A proline in a surface loop stands out in this site on a VOC domain-containing protein from Actinomycetes: both chains of the starting antibody Fv close around it. Every structure and outcome here is computed, and none is measured.

Target sequence: MSFSSIRIITEDVDRLAAFYELVTGTAAERPAPVFAQFTGTAATLAIADRATVGMLGDAVSPHANQSVFVEFEVSDVDGEFARLRPEPREVVLAPTTMPWGNRSALIRDPDGNVVNLFSRPSD

Starting Fv: VH: QVQLVQSGAEVKKPGSSVKVSCKASGGTYPVHYFSWVRQAPGQGLEYLGWIGPDGYTAKYNEKFKGRVTITADKSTSTAYMELSSLRSEDTAVYYCARVELDFDTFSMKDYYWGQGTMVTVSS VL: DVVMTQSPLSLPVTLGQPASISCRSSQSLLKSSGPTYFYWFQQRPGQSPRRLIYKVSNRDSGVPDRFSGSGSGTDFTLKISRVEAEDVGVYYCMQLTGSLSTFGQGTKLEIK

This is the structural model for those sequences.
């Protein structure tokens, strides 16, 4: 058993993929118009059109995630936050040093999923 | 196995609209979308756009500047392409295609074409 | 937009002889990992197009082994080792790097 991927179901693959291209600085792999992916060293972040899950009926819906974070460890949280220039309503948490020592910024992607950009303490 | 049957040839005047249908039969593979491609006389293939089978997601080639509308009716397994503000340059054979995707990689597994629909635009 | 440029546009070939068709993309289709989403289609006279080669070099079901695809980055080639009468038609390359495909302008293969 190995952890393979998380797949976000969306109504607009191009829009959501463009956001994660900005976040990662990496072009998405597009095997089809209905699918985009970002392959990392440990796992894949996948983005799929709702048409790919039509056989599941109402079991999976776009915009329904309220308890999942997508997390990226970065070297400079404040720099990344400034580079991304999120709209105020997209900011869940501006760059903050958390009680556990990490620097974190939380923003919403175009579908409302929470994205955590974080760094661990240097020392 | 999979068959795509398109509506019959049409003769249209400049400035009018045409709506071409594409009914799929024999296909049960759940992960797929429909695309539309046209071929003007003596010319190559030109991509118009795609739609998921449930009709919620559609994407268009920007060249057509909002003149193309692609829809789908899941209950009848039928995709539609409507082109408005017709010009003589829109004279072409219009093809629909059903693109079936590999469930794991989402790359094109199979590509099935309709028989084509000749649309002639003349005054 | 990714522009796909084929050469030659017209290819008269003697039966039994080899044929080669080139396709060049305006920007590299090479990625740091994963396959290249590049395809060849065949359109016989009076018929709808059909897929011939997928992901650069893989023959589709029912495609004779005299057809082969190769290439990387910006340059791709379709080869037919021995042209047969049934091979007459127009051949298109296609790429997919986003929501929309783009096709080459086509190469018309004829028996001379």
């Amino acid at each position: 058993m190995s952890f393979s991927s998380i797949r976000i179901i969306t109504e607009d693959v191009d829009r959501l993929a463009a956001f994660y291209e900005l976040v990662t600085g990496t072009a998405a792999e597009r095997p089809a118009p209905v699918f985009a992916q970002f392959t990392g060293t440990a796992a894949t972040l996948a983005i799929a059109d709702r048409a790919t899950v039509g056989m599941l009926g109402d079991a999976v819906s776009p915009h329904a995630n309220q308890s999942v974070f997508v997390e990226f460890e970065v070297s400079d949280v404040d720099g990344e936050f400034a580079r991304l220039r999120p709209e105020p309503r997209e900011v869940v948490l501006a760059p903050t040093t958390m009680p556990w020592g990490n620097r974190s910024a939380l923003i919403r992607d175009p579908d409302g999923n929470v994205v955590n950009l974080f760094s661990r303490p240097s020392d | 196995q999979v068959q795509l049957v398109q509506s019959g040839a049409e003769v249209k005047k400049p400035g009018s609209s045409v709506k071409v249908s594409c009914k799929a039969s024999g296909g049960t593979y759940p992960v797929h979308y429909f695309s539309w491609v046209r071929q003007a006389p003596g010319q190559g293939l030109e991509y118009l756009g795609w739609i998921g089978p449930d009709g919620y997601t559609a994407k268009y080639n920007e060249k057509f500047k909002g003149r193309v509308t692609i829809t789908a009716d899941k209950s009848t397994s039928t995709a539609y392409m409507e082109l408005s503000s017709l010009r003589s340059e829109d004279t072409a054979v219009y093809y629909c295609a059903r693109v079936e995707l590999d469930f794991d990689t989402f790359s094109m597994k199979d590509y099935y074409w309709g028989q084509g629909t000749m649309v002639t635009v003349s005054s | 937009d990714v522009v796909m440029t084929q050469s030659p546009l017209s290819l008269p070939v003697t039966l039994g002889q080899p044929a080669s068709i080139s396709c060049r993309s305006s920007q590299s289709l090479l990625k740091s990992s994963g396959p290249t989403y590049f395809y060849w289609f065949q359109q016989r006279p009076g018929q709808s197009p059909r897929r011939l080669i997928y992901k650069v070099s893989n023959r589709d079901s029912g495609v004779p082994d005299r057809f082969s695809g190769s290439g990387s980055g910006t340059d791709f080639t379709l080869k037919i080792s021995r042209v047969e009468a049934e091979d007459v038609g127009v051949y298109y390359c296609m790429q997919l790097t986003g929501s929309l495909s783009t096709f080459g302008q086509g190469t018309k293969l004829e028996i001379k």

Numbering runs sequentially along each chain. Antibody residues are marked heavy or light, and all others belong to the target. The proline, Pro33, lies against heavy Tyr33, heavy Trp50 and light Leu96. CDR-L1 follows the preceding stretch of loop, while CDR-H2 faces charged residues including Asp12, Asp14 and Arg50. Each round tests a substitution against the reference, the best design so far.

## Round 1: light 31

In CDR-L1, light p.Lys31Tyr ranks better and becomes the reference. The lysine hydrogen-bonds to the Ala28 backbone, whereas the tyrosine lies along Ala27, Ala28 and Glu29. A broad ring probably covers this loop better than a slender, charged chain. Hydrogen bonds also appear between the heavy Phe103 backbone and Arg7, and between light Ser33 and Thr39.

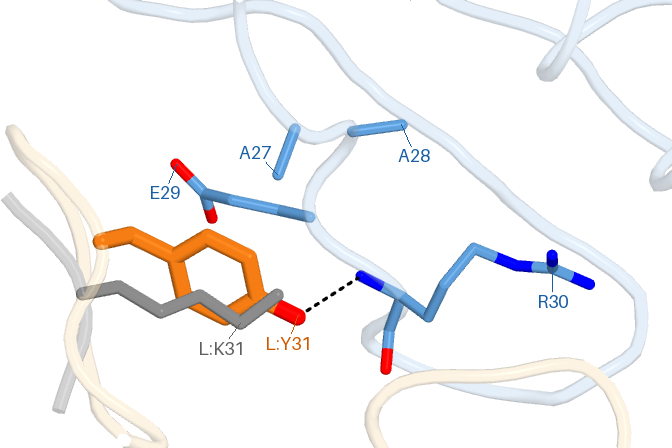
Light p.Lys31Tyr, with the old side chain gray, the new one orange and target Ala27 to Arg30 blue. Throughout, dashed lines are the polar contacts of just the one model drawn; the discussion ignores those that don't recur across predictions.

## Round 2: heavy 106

Heavy p.Phe106Ile, in CDR-H3, ranks about the same, so the reference stands. Isoleucine keeps the ring's contacts with Arg7 and Phe35 but gives up Pro31, suggesting that aromaticity is dispensable here.

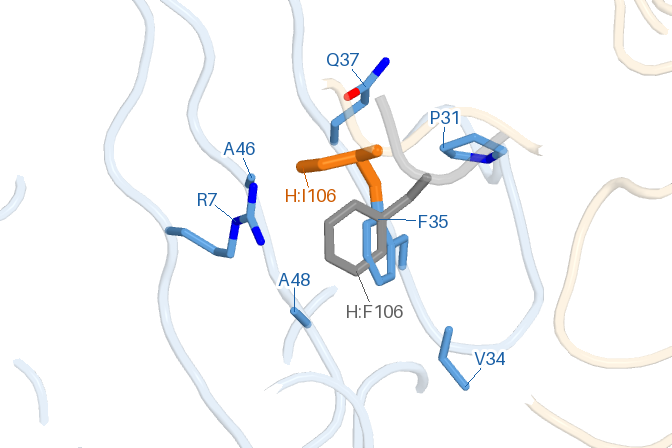
Heavy p.Phe106Ile among target residues including Arg7, Pro31 and Phe35.

## Round 3: heavy 52

Heavy p.Gly52Thr, in CDR-H2, is predicted to improve binding and is carried forward. Glycine hardly reaches Ala51, but threonine rests against it. Filling this small gap seems to outweigh the packing lost between heavy Tyr33 and Val34, and between heavy Thr57 and Asp49.

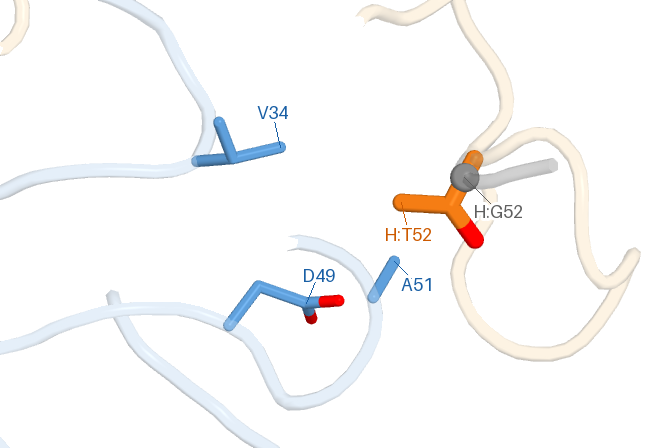
Heavy p.Gly52Thr with target Val34, Asp49 and Ala51.

## Round 4: light 97

The predicted effect of light p.Thr97Ser, in CDR-L3, is neutral, and threonine stays. It only grazes Arg30, much as serine grazes Ala28 and Arg30, so its methyl group probably contributes little. A new hydrogen bond from light Tyr37 to Gln37 brings no evident advantage.

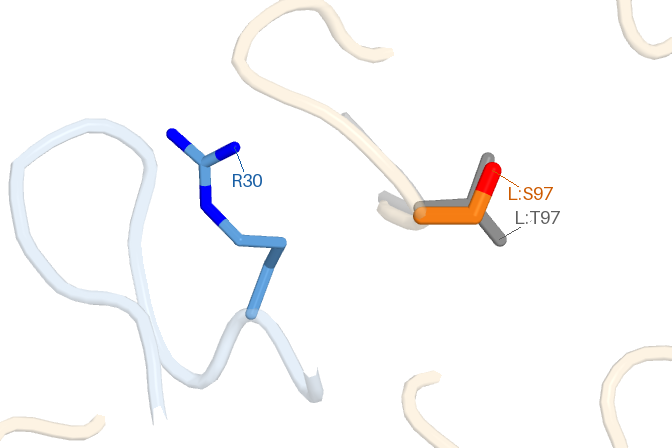
Light p.Thr97Ser beside target Arg30.

## Round 5: heavy 30

Heavy p.Pro30Leu, in CDR-H1, ranks level with the reference and is set aside. Proline leans on Met55, while leucine finds no lasting partner. In CDR-H3, heavy Met108 gains a backbone hydrogen bond with Pro31 and contact with Ala32, but heavy Leu101 leaves Phe35 and heavy Phe103 leaves Arg7. These changes may cancel.

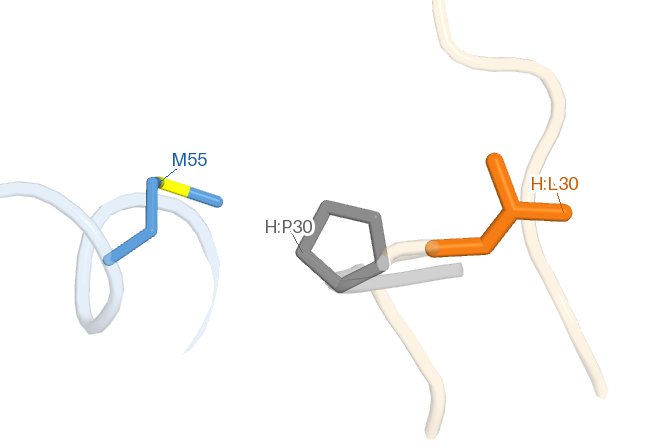
Heavy p.Pro30Leu beside target Met55.

## Round 6: light 35

Light p.Pro35Ile leaves the ranking essentially unchanged and is not kept. Either side chain merely brushes Glu29 from CDR-L1. New hydrogen bonds join light Tyr31 to the Arg30 backbone and light Ser33 to Glu29, perhaps offset as heavy Phe103 loses Arg7 and heavy Phe106 loses Ala46.

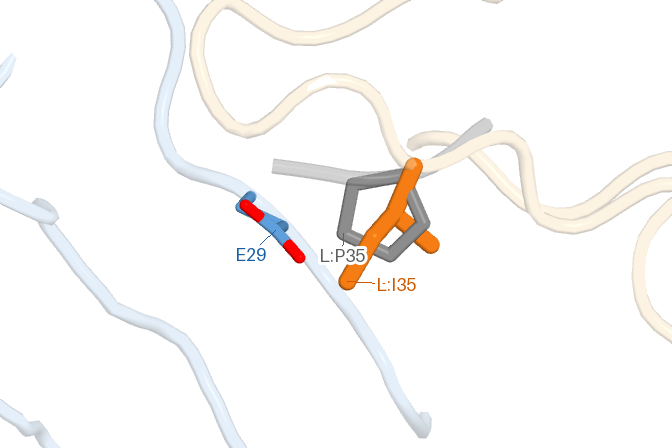
Light p.Pro35Ile beside target Glu29.

## Round 7: light 34

Light p.Gly34Lys, also in CDR-L1, ranks lower, so glycine remains. Lysine presses against Glu29 and Thr39, which glycine scarcely meets. However, heavy Leu101, heavy Phe103 and heavy Phe106 lose their packing with Phe35, Arg7 and Ala46, respectively. Added bulk here may disturb the seating of CDR-H3.

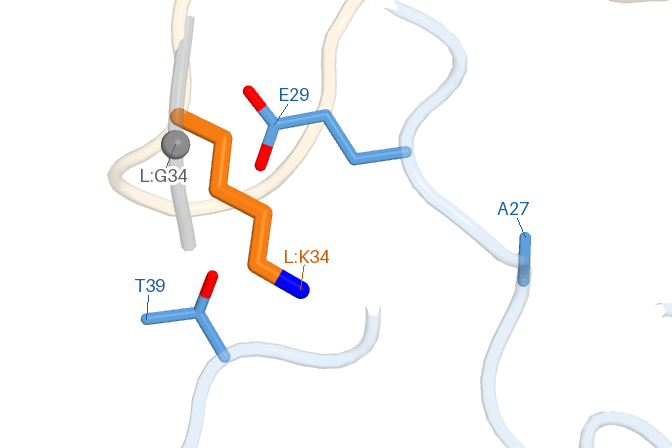
Light p.Gly34Lys with target Ala27, Glu29 and Thr39.

## Round 8: light 31

Light p.Tyr31Arg is predicted to impair binding and is dropped. Like the reference tyrosine, arginine hydrogen-bonds to the Ala28 backbone and contacts Glu29, but it does not cover Ala27 and Ala28. Light Ser33 also loses its hydrogen bonds to Thr39 and the Gly40 backbone. With lysine and arginine both below tyrosine, ring packing appears more useful than positive charge, despite the nearby glutamate.

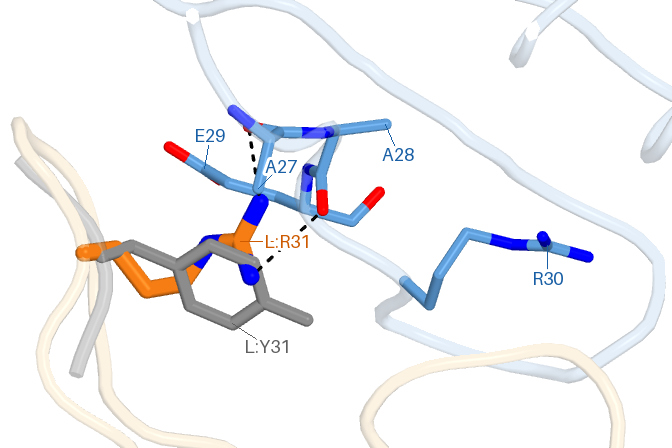
Light p.Tyr31Arg along target Ala27 to Arg30.

## Round 9: heavy 106

Heavy p.Phe106Met is predicted to boost binding and enters the reference. Phenylalanine contacts Arg7, Pro31, Phe35 and Ala46, of which methionine retains only Arg7 and Phe35. Elsewhere, heavy Val31 gains Met55, heavy Tyr33 regains Val34 and heavy Met108 replaces heavy Leu101 at Ala32, although heavy Phe103 stops packing against Arg7. Since branched isoleucine makes no difference here, methionine's flexibility may be what lets the surrounding loops settle.

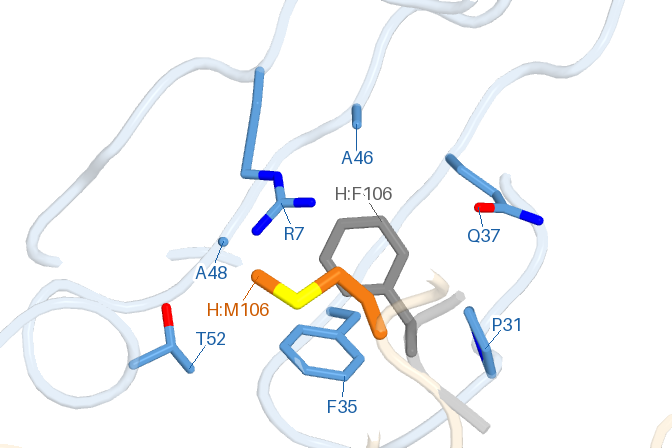
Heavy p.Phe106Met among target residues including Arg7, Pro31, Phe35 and Ala46.

## Round 10: light 35

With light p.Pro35Lys the ranking holds steady, and proline is retained. Lysine only skims Glu29, as proline does, along with Gln37, and forms no salt bridge. Light Ser33 gains contacts with Glu29 and Thr39, and heavy Met106 with Pro31, without apparent benefit. Proline, isoleucine and lysine perform alike, as might be expected at the interface's edge.

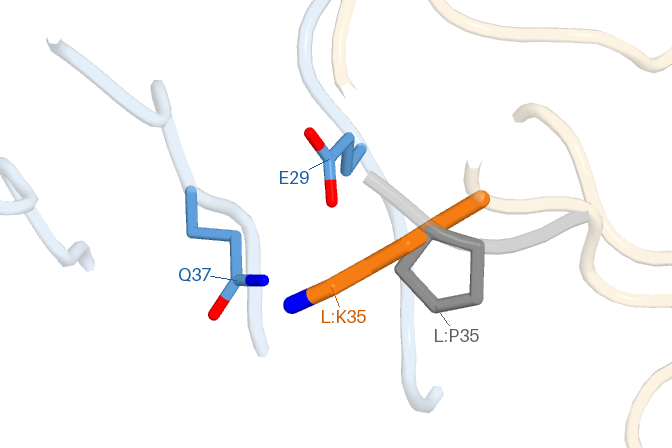
Light p.Pro35Lys with target Glu29 and Gln37.

## Round 11: heavy 56

Heavy p.Tyr56Arg, in CDR-H2, has a neutral predicted effect and is not adopted. Tyrosine sits against Glu11 and Arg50, while arginine keeps only Arg50, bringing like charges together. The salt bridges from heavy Asp54 to Arg50 and from heavy Lys59 to Asp12 disappear. These seemingly unfavorable changes do not explain the level ranking.

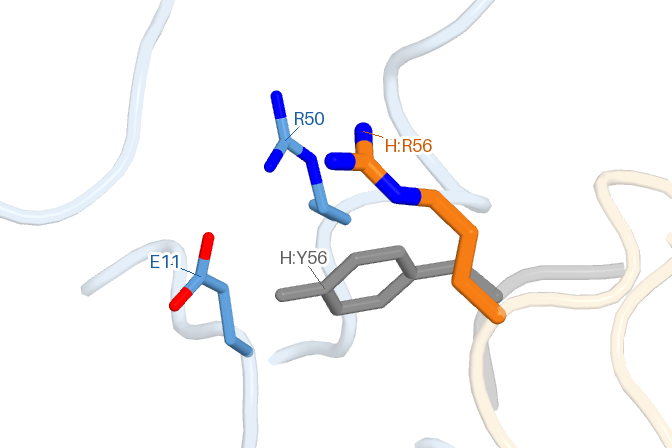
Heavy p.Tyr56Arg with target Glu11 and Arg50.

## Round 12: heavy 52

Heavy p.Thr52Asn ranks worse, leaving threonine in place. Asparagine preserves the Ala51 contact and adds a hydrogen bond to Asp49, while heavy Thr57 bonds to the Glu11 backbone and heavy Met106 reaches target Thr52. Yet heavy Val31 loses Met55 and heavy Leu101 loses Phe35. The gains apparently fail to repay this lost hydrophobic packing.

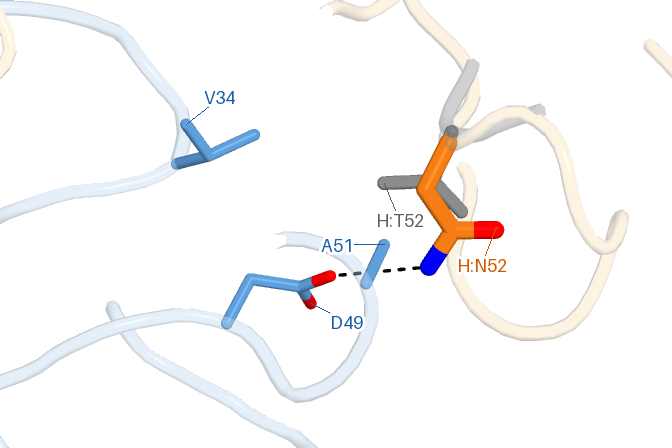
Heavy p.Thr52Asn with target Val34, Asp49 and Ala51.

## Round 13: heavy 54

For heavy p.Asp54Ser, in CDR-H2, the predicted effect is negative, and aspartate stays. Its carboxylate forms a salt bridge with Arg50, whereas the shorter, uncharged serine makes no consistent contact. Losing that pairing is the likely cost, although round 11 loses it without penalty in a different setting.

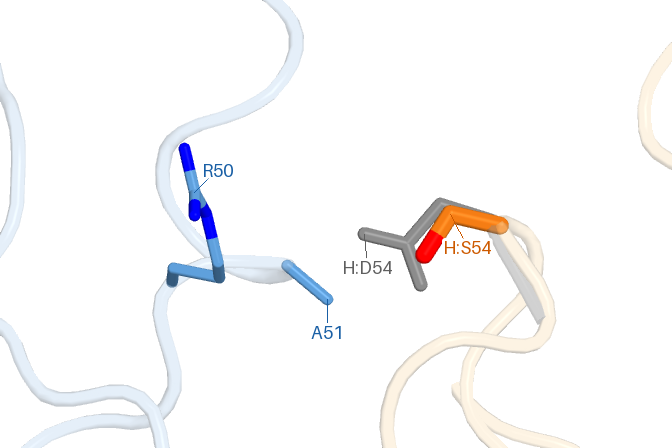
Heavy p.Asp54Ser with target Arg50 and Ala51.

## Round 14: light 33

Light p.Ser33Gln, in CDR-L1, ranks on a par with the reference and is not taken up. Serine hydrogen-bonds to Thr39. Glutamine instead lies across Thr39 and Gly40 and bonds to the backbone and side chain of Thr41. The cost of ordering a longer side chain may absorb the gain.

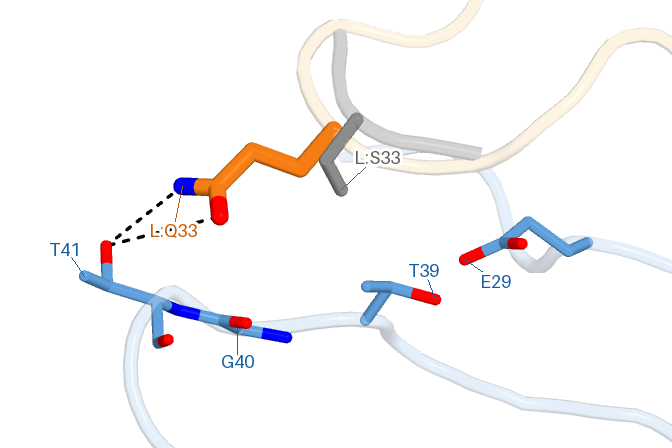
Light p.Ser33Gln with target Glu29 and Thr39 to Thr41.

## What the predictions favor

The best design combines light p.Lys31Tyr, heavy p.Gly52Thr and heavy p.Phe106Met. It ranks far higher than the start, and its interface is predicted with confidence.

Final Fv: VH: QVQLVQSGAEVKKPGSSVKVSCKASGGTYPVHYFSWVRQAPGQGLEYLGWITPDGYTAKYNEKFKGRVTITADKSTSTAYMELSSLRSEDTAVYYCARVELDFDTMSMKDYYWGQGTMVTVSS VL: DVVMTQSPLSLPVTLGQPASISCRSSQSLLYSSGPTYFYWFQQRPGQSPRRLIYKVSNRDSGVPDRFSGSGSGTDFTLKISRVEAEDVGVYYCMQLTGSLSTFGQGTKLEIK

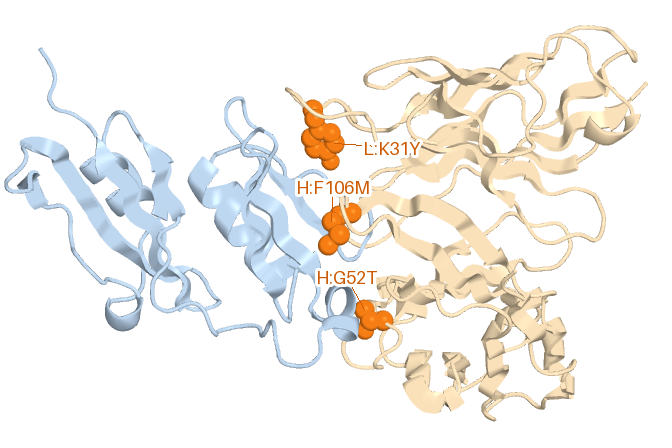
The final complex, with the target pale blue, the binder pale orange and side chains that differ from the start as orange spheres.

The modelled interface centers on the Pro33 loop, held by heavy Tyr33, heavy Trp50, light Tyr37 and light Leu96, with heavy Lys59 pairing with Asp12 and Asp14. None of these positions is varied here.

Around that core, the predictions favor an aromatic ring at light 31 to cover Ala27 to Glu29, a compact threonine at heavy 52 against Ala51, a flexible hydrophobic chain at heavy 106 beside Arg7 and Phe35, and an acid at heavy 54 facing Arg50. Heavy 30, heavy 56, light 33, light 35 and light 97 tolerate the substitutions tried without gaining from them. The predictions argue against basic residues at light 31, lysine's bulk at light 34, asparagine at heavy 52 and serine at heavy 54: an added local contact can be a poor trade when packing is lost elsewhere.